User: The target is a DUF2093 domain-containing protein from Alphaproteobacteria, possibly just one domain of it, and the binder is a nanobody.

Target: MTLSSMSTSGAARLKFLDGDFEIVVPGAFVLCAVTQKQIPLDDLRYWSVDRQEAYFDAAAANQAYLEALAKGEPF

Starting nanobody: QVQLVESGGGLVQPGGSLRLSCAASGFTISDYDMYWVRQAPGKGPEWLSHMSDDGGPPKYTDSVKGRFTISRDNAKNTLYLQMNSLKPDDTAVYYCVAFVPGNVGNKYWGQGTQVTVSS

A model of the two together, with the target as the first chain:
């Protein structure tokens, strides 16, 4: 199964790493933890390793960061 | 050793201007998403502006849009925040923050520079 298989229309499950990610379950997209928008795997640029979350864009990533900081949670 | 050093803060009258600088060492700022964040007394931190490492247009929160301009000089490895039309509500400690592309949980923070806007 190739990493670019668009025949699977469902959400992927990824393991996020520093500077990269691994595909655990193949799929077309992941969901932004903040906005719930679909993020195609080719467009995925923002994630948190500690939270294992993806973010649609820099604004969503920054919002997640500031919310975690305000609660004293890891990010 | 990664370091961000902010400078250019100070006391200014309402309506005045300041230019903040953030000198980076130990990494190349064009490889990172760079942010300005401020924290006013008694308040949580507030995201203000960012420049993406992909060269996209700068982004701003609504409260500073049109008054603040983020920029960077890659040759000097320095990020800037031009602040115009300053208001007392802009009084805060201003921080420069770098996000590692991919893992945004890897952040580098400066020590902050105090900006005080008072008549």
């Amino acid at each position: 199964m190739t990493l670019s298989s668009m025949s699977t229309s469902g959400a992927a499950r990824l393991k996020f790493l520093d500077g990269d990610f691994e595909i655990v379950v193949p799929g077309a997209f992941v969901l932004c933890a903040v906005t719930q928008k679909q993020i195609p795997l080719d467009d995925l640029r923002y994630w948190s390793v500690d939270r294992q979350e993806a973010y649609f864009d820099a604004a969503a990533a920054n919002q997640a960061y500031l919310e975690a900081l305000a609660k004293g949670e890891p990010f | 050793q990664v370091q961000l050093v902010e400078s250019g803060g100070g006391l200014v009258q309402p309506g005045g201007s300041l230019r903040l600088s953030c000198a980076a060492s130990g990494f190349t700022i064009s490889d990172y998403d760079m942010y300005w964040v401020r924290q006013a007394p008694g308040k949580g931190p507030e995201w203000l502006s960012h420049m993406s490492d992909d060269g996209g247009p700068p982004k701003y929160t609504d409260s500073v849009k049109g008054r603040f301009t983020i920029s960077r000089d890659n040759a000097k490895n320095t990020l800037y925040l031009q602040m115009n039309s300053l208001k007392p509500d802009d009084t805060a400690v201003y921080y420069c923050v770098a996000f590692v592309p991919g893992n945004v949980g890897n952040k580098y923070w400066g020590q902050g520079t105090q900006v005080t806007v008072s008549s």

Where is the site?

Advisor: It spans the target's strand Y46 to S48, a helix bearing A58, A59, A61, N62 and Y65, and loop residues L17, D18, R45, V49 and F75. Numbering is sequential along each chain, without an antibody scheme. All structures and outcomes here are computed, and none comes from an experiment. Each step is compared with the template, the best design so far.

User: The first step is G102R, in the binder's CDR3. What happens?

Advisor: The starting design has no reliable pose, so G102 has no assignable contacts. Predicted affinity is essentially unchanged. The arginine variant also lacks a clear pose and is not kept.

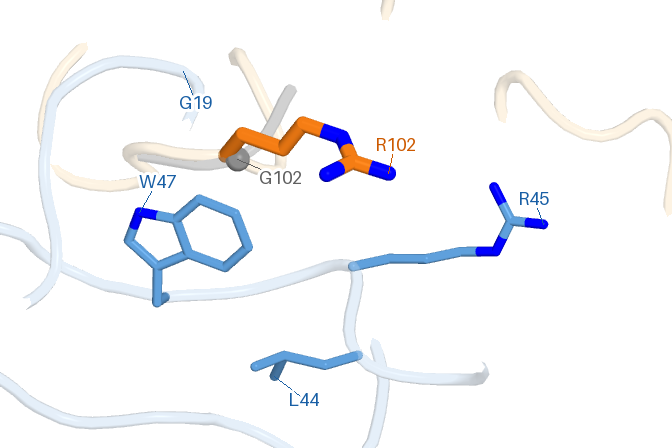
G102R near target G19, L44, R45 and W47, with the old side chain gray, the new one orange and target residues blue. In every panel, a dashed line is a polar contact in that particular model; the description keeps to bonds found in a majority of the models.

User: What about N103I next door?

Advisor: N103 has no known partners either. The mutation gives a poorer predicted binder. It trades a hydrogen-bonding amide for a hydrocarbon, but no trustworthy structure shows whether that is the cause.

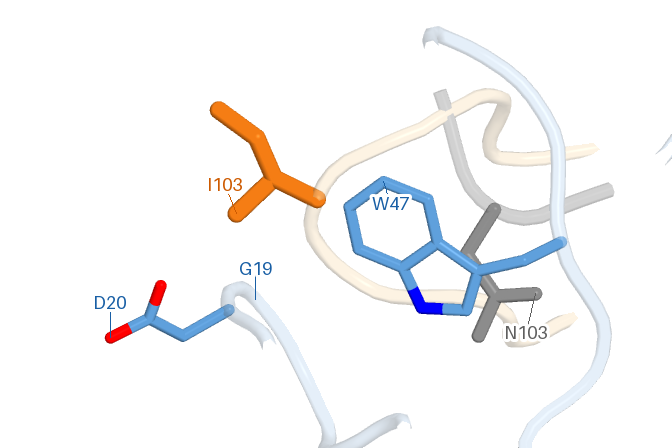
N103I near target G19, D20 and W47, with the old binder laid onto the new pose.

User: And a smaller side chain at 102, G102T?

Advisor: The glycine's contacts remain undefined. Threonine leaves predicted affinity about level and the pose unresolved, so the template stays.

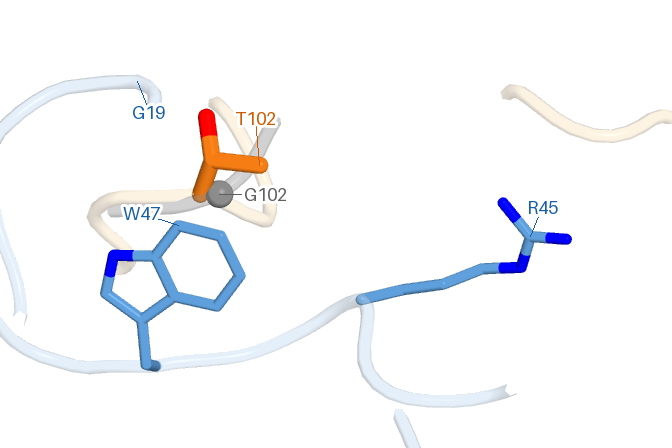
G102T with target G19, R45 and W47.

User: How do P101E and V104L fare together?

Advisor: Neither CDR3 residue can be placed against the target. The pair is predicted to destabilize the complex. Docking remains uncertain, and the two effects cannot be separated.

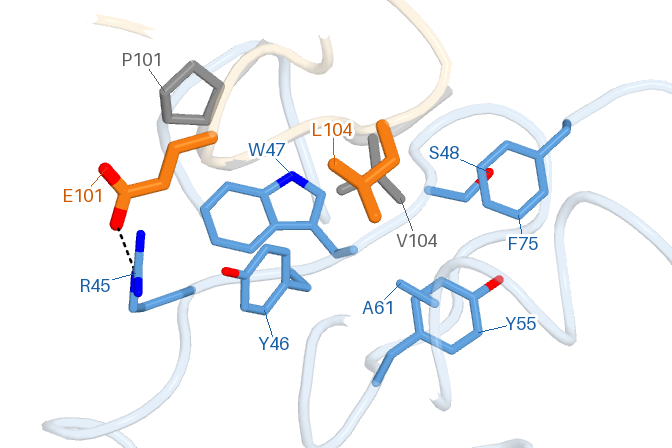
P101E and V104L with target R45 to S48, Y55, A61 and F75.

User: What does G102I with K107N do?

Advisor: These CDR3 positions likewise have no established contacts. Predicted affinity decreases. The loop gains a branched side chain and loses a positive charge, but without a dependable pose neither can be blamed.

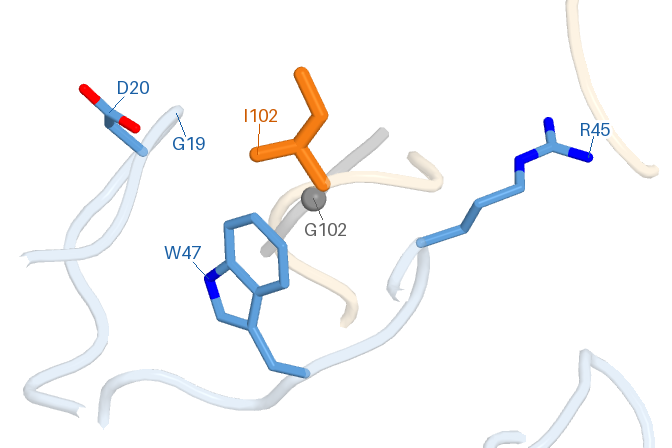
G102I with target G19, D20, R45 and W47.

User: Suppose D53N in CDR2 is combined with V104I.

Advisor: Partners for D53 and V104 are unknown in this template. The variant is a comparable predicted binder, still without a clear pose, and the starting sequence stands.

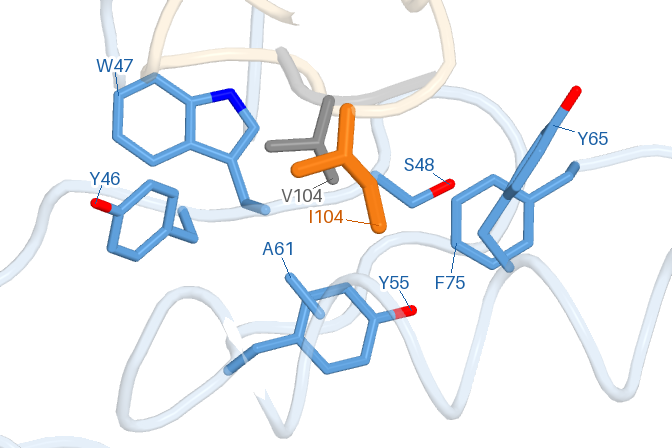
V104I with target Y46 to S48, Y55, A61, Y65 and F75.

User: What about G105V?

Advisor: G105 is another CDR3 glycine with no assignable contacts. Replacing it is predicted to stabilize the complex, and this becomes the template. A credible pose now emerges, in which V105 only grazes target F75. So small a contact hardly explains the gain; removing a flexible glycine may instead help the loop settle into one shape.

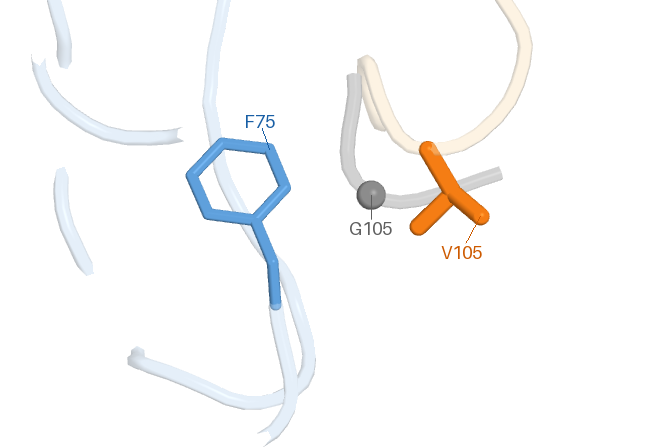
G105V beside target F75.

User: How does G102E behave on that template?

Advisor: Binder G102 forms backbone-to-backbone hydrogen bonds with target R45 and W47, much as paired strands do. With glutamate, predicted affinity falls sharply and the pose becomes unreliable again. A side chain here may disturb the pairing, and its charge may clash with target D18. The neutral results for arginine and threonine came when there was no clear pose to lose.

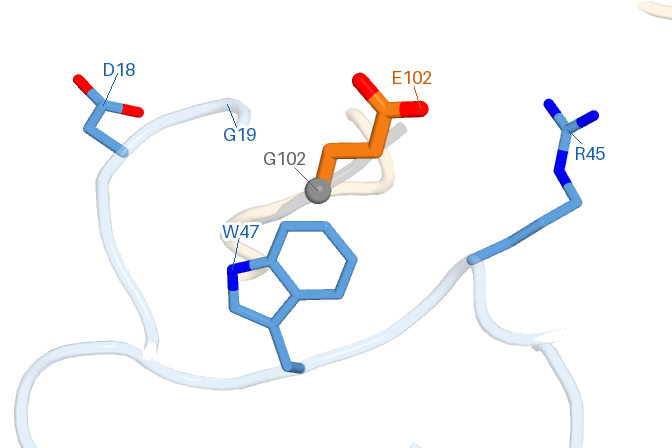
G102E with target D18, G19, R45 and W47.

User: And K107P?

Advisor: Binder K107 rests against Y65 on the target helix. The proline variant is a better predicted binder and is carried forward. P107 still lies against Y65, while binder N106 gains a hydrogen bond to that tyrosine and framework W109 gains one to target N62. Binder V104 loses contact with target Y55. Proline's rigid backbone probably positions its neighbors along the helix.

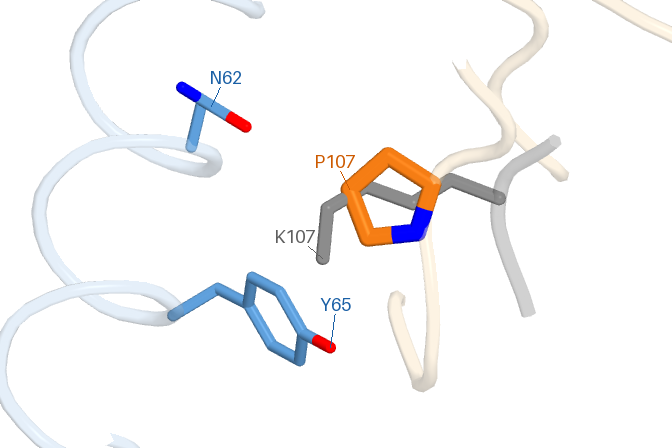
K107P with target N62 and Y65.

User: The next step pairs V100S with V105K.

Advisor: Both binder valines are peripheral, with V100 brushing target Y46 and V105 brushing Y65 and F75. Predicted affinity increases, and both mutations join the template. The new residues make the same faint contacts, which leaves the gain unexplained. Polar side chains may suit these edge positions, though neither can be credited alone.

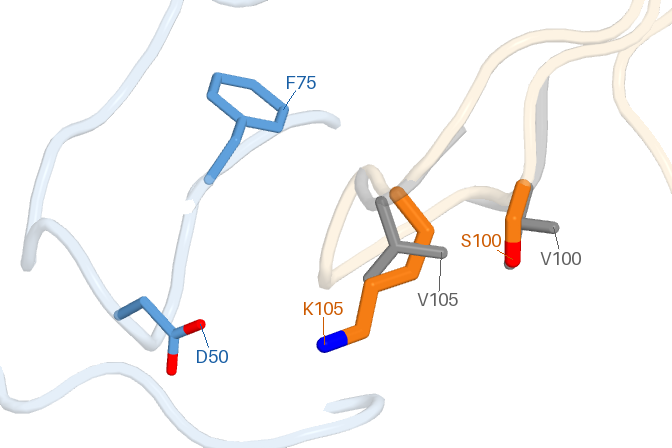
V100S and V105K with target D50 and F75.

User: What if N106 becomes aromatic, N106Y?

Advisor: N106 lies against target Y65 and hydrogen-bonds to it. The predicted stability of the complex hardly moves, so asparagine stays. Tyrosine keeps the packing but loses the hydrogen bond, while binder P101 gains contact with target R45. These changes may roughly cancel.

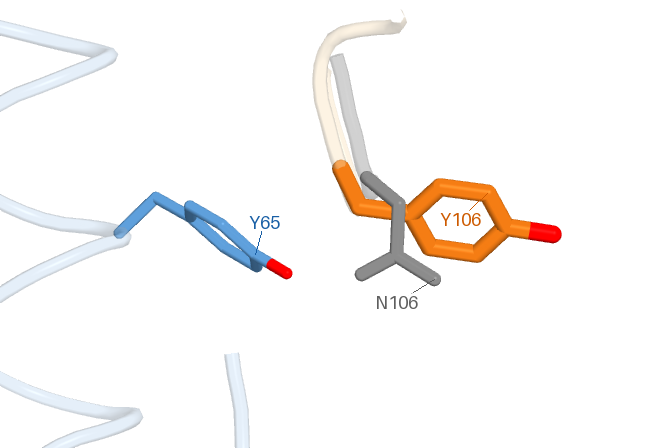
N106Y beside target Y65.

User: What about F99A with P107N?

Advisor: Binder F99 nestles against target Y46, A58 and N62, and P107 against Y65. This pair is predicted to destabilize the complex severely. A99 scarcely reaches Y46 and A58, N107 only skims A58 and N62, and N106 loses its hydrogen bond to Y65. A new salt bridge from binder K105 to target D50 does not compensate. The likely costs are a cavity where the phenyl ring was and a looser loop, in unknown proportions.

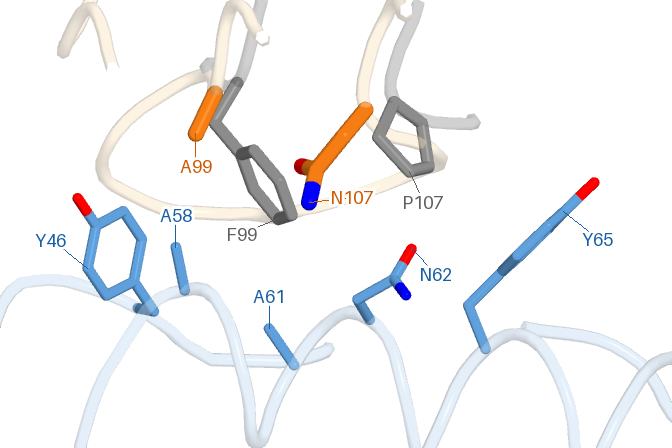
F99A and P107N with target Y46, A58, A61, N62 and Y65.

User: In CDR2, what do S52T and D54N do?

Advisor: Both sit by target R45, which S52 touches lightly and D54 holds in a salt bridge. The result is a better predicted binder and the new template. T52 now packs against R45, while N54 gives up the salt bridge and makes only marginal contact. Threonine's extra methyl may help, and the charge may be dispensable because other binder aspartates lie nearby. The step isolates neither effect.

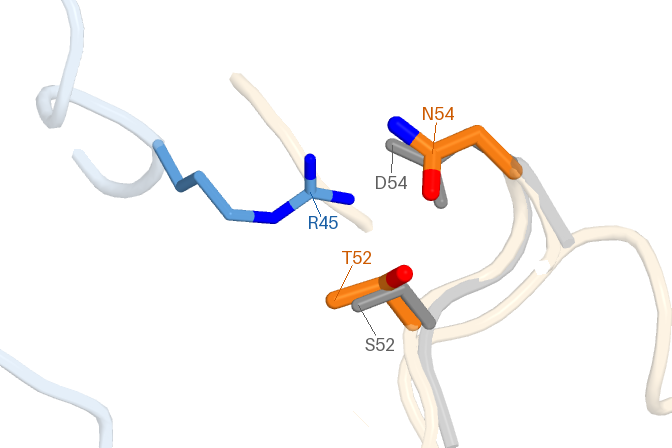
S52T and D54N around target R45.

User: And D33N with N103D?

Advisor: D33, in CDR1, forms a salt bridge with target R45 and both hydrogen-bonds to and packs against Y46. N103 hydrogen-bonds to target D18 and the backbone of V49, and packs against both residues.

Predicted affinity drops steeply. N33 keeps only the packing on Y46. D103 retains much of the old contact but brings a negative charge close to D18. The binder's T52 packing on R45 and N106 hydrogen bond to Y65 also go, though V104 regains target Y55. Both the lost attraction and the new repulsion plausibly contribute.

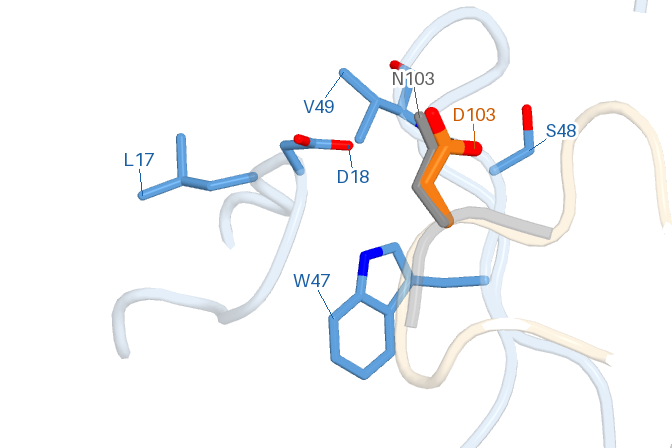
N103D with target L17, D18, W47, S48 and V49.

User: How about P101E with N103H?

Advisor: P101 lightly touches target R45 and Y46, while N103 makes its hydrogen bonds to D18 and V49. This is a much poorer predicted binder. E101 gains packing and a salt bridge with R45, but H103 lies against target D18, S48 and V49 without either hydrogen bond. Binder V104 also loses its packing on target A61, and N106 on Y65. The loop seems to sit less well, though either mutation could be responsible.

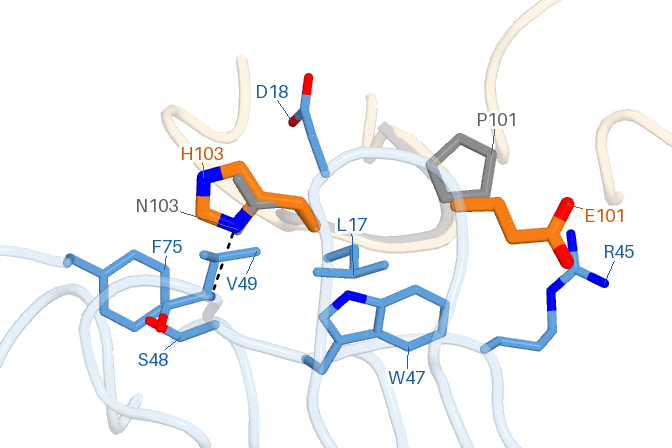
P101E and N103H with target L17, D18, R45, W47, S48, V49 and F75.

User: What happens with G102Y and V104I?

Advisor: G102 pairs with the backbone of target R45 and W47. V104 also pairs with target W47, and its side chain sits against Y46, A61 and F75. The mutations are predicted to destabilize the complex greatly.

Y102 adds packing on target G19, R45 and W47, plus hydrogen bonds to G19 and R45. I104 keeps the backbone pairing but exchanges A61 for target W47. Further off, binder Y35 leaves target Y46 for A58 and N62, binder W47 loses A58, and binder P45 meets target L66. The added bulk at one or both positions probably shifts the whole nanobody, outweighing the local gains.

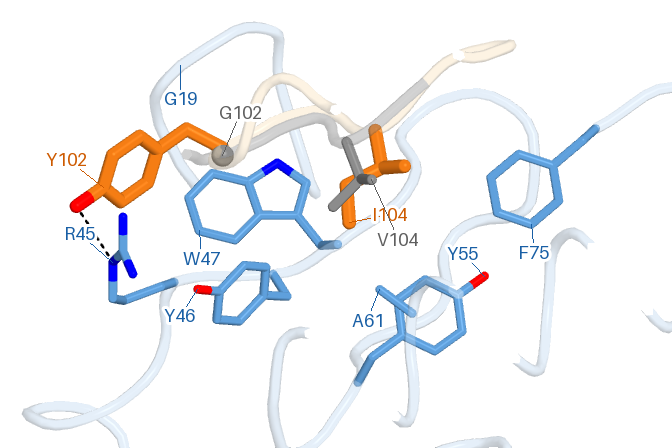
G102Y and V104I with target G19, R45, Y46, W47, Y55, A61 and F75.

User: And P101D by itself?

Advisor: The proline has only glancing contact with target R45 and Y46. Predicted affinity decreases, and the template is retained. D101 packs against R45 without a salt bridge, and binder D33 and Y35 lose their packing on Y46. Proline may matter mainly for loop shape, which would also fit both pairs containing P101E.

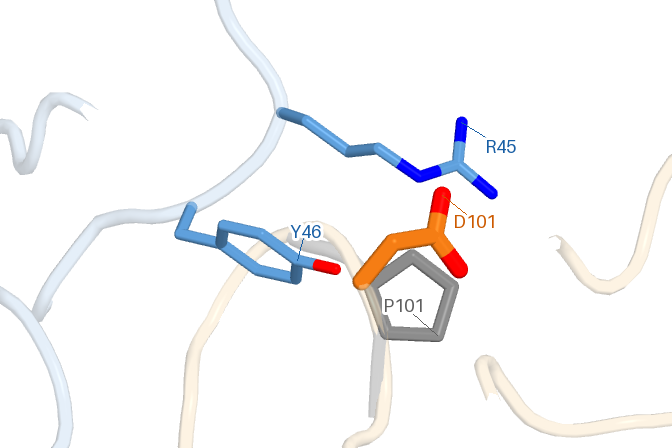
P101D with target R45 and Y46.

User: Which design is best overall, and what does this target want?

Advisor: The best carries S52T, D54N, V100S, G105K (by way of valine) and K107P. It is a far better predicted binder than the start, with a confidently modelled interface.

Final nanobody: QVQLVESGGGLVQPGGSLRLSCAASGFTISDYDMYWVRQAPGKGPEWLSHMTDNGGPPKYTDSVKGRFTISRDNAKNTLYLQMNSLKPDDTAVYYCVAFSPGNVKNPYWGQGTQVTVSS

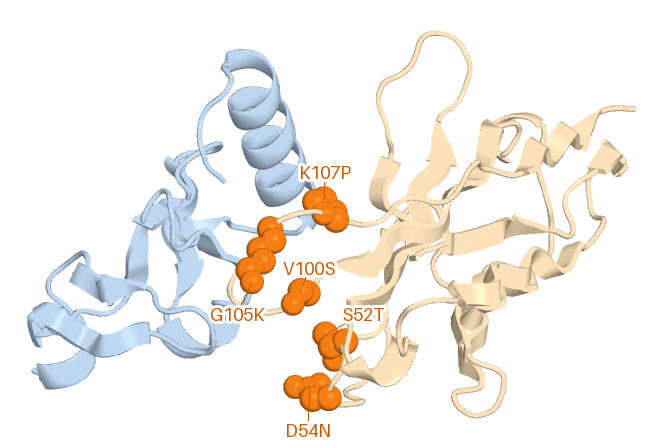
The final complex, with the target pale blue, the binder pale orange and side chains that differ from the start as orange spheres.

The predictions favor a CDR3 that pairs its backbone with target R45 and W47, through glycine at 102 and a compact hydrophobic valine at 104. Between them, neutral N103 hydrogen-bonds to target D18 and V49. In the final model, binder K105 also forms a salt bridge with D18.

Target R45 is met by the binder's acidic D33 and D53, with T52 packed alongside. Target Y46 takes hydrogen bonds from D33 and Y35 and aromatic packing from Y35 and F99. The target helix is covered by the binder's aromatic Y35, W47, F99 and W109, while N106 and rigid P107 meet Y65.

The predictions argue against glycine at 105, glutamate at 102, or an acid in place of P101. With less certainty, because these mutations came in pairs, they also disfavor bulk at 102 and 104, shrinking F99 and neutralizing D33. Every replacement of N103, alone or paired, lowers predicted affinity. An added salt bridge or contact appears to be worth little when it disturbs the surrounding fit.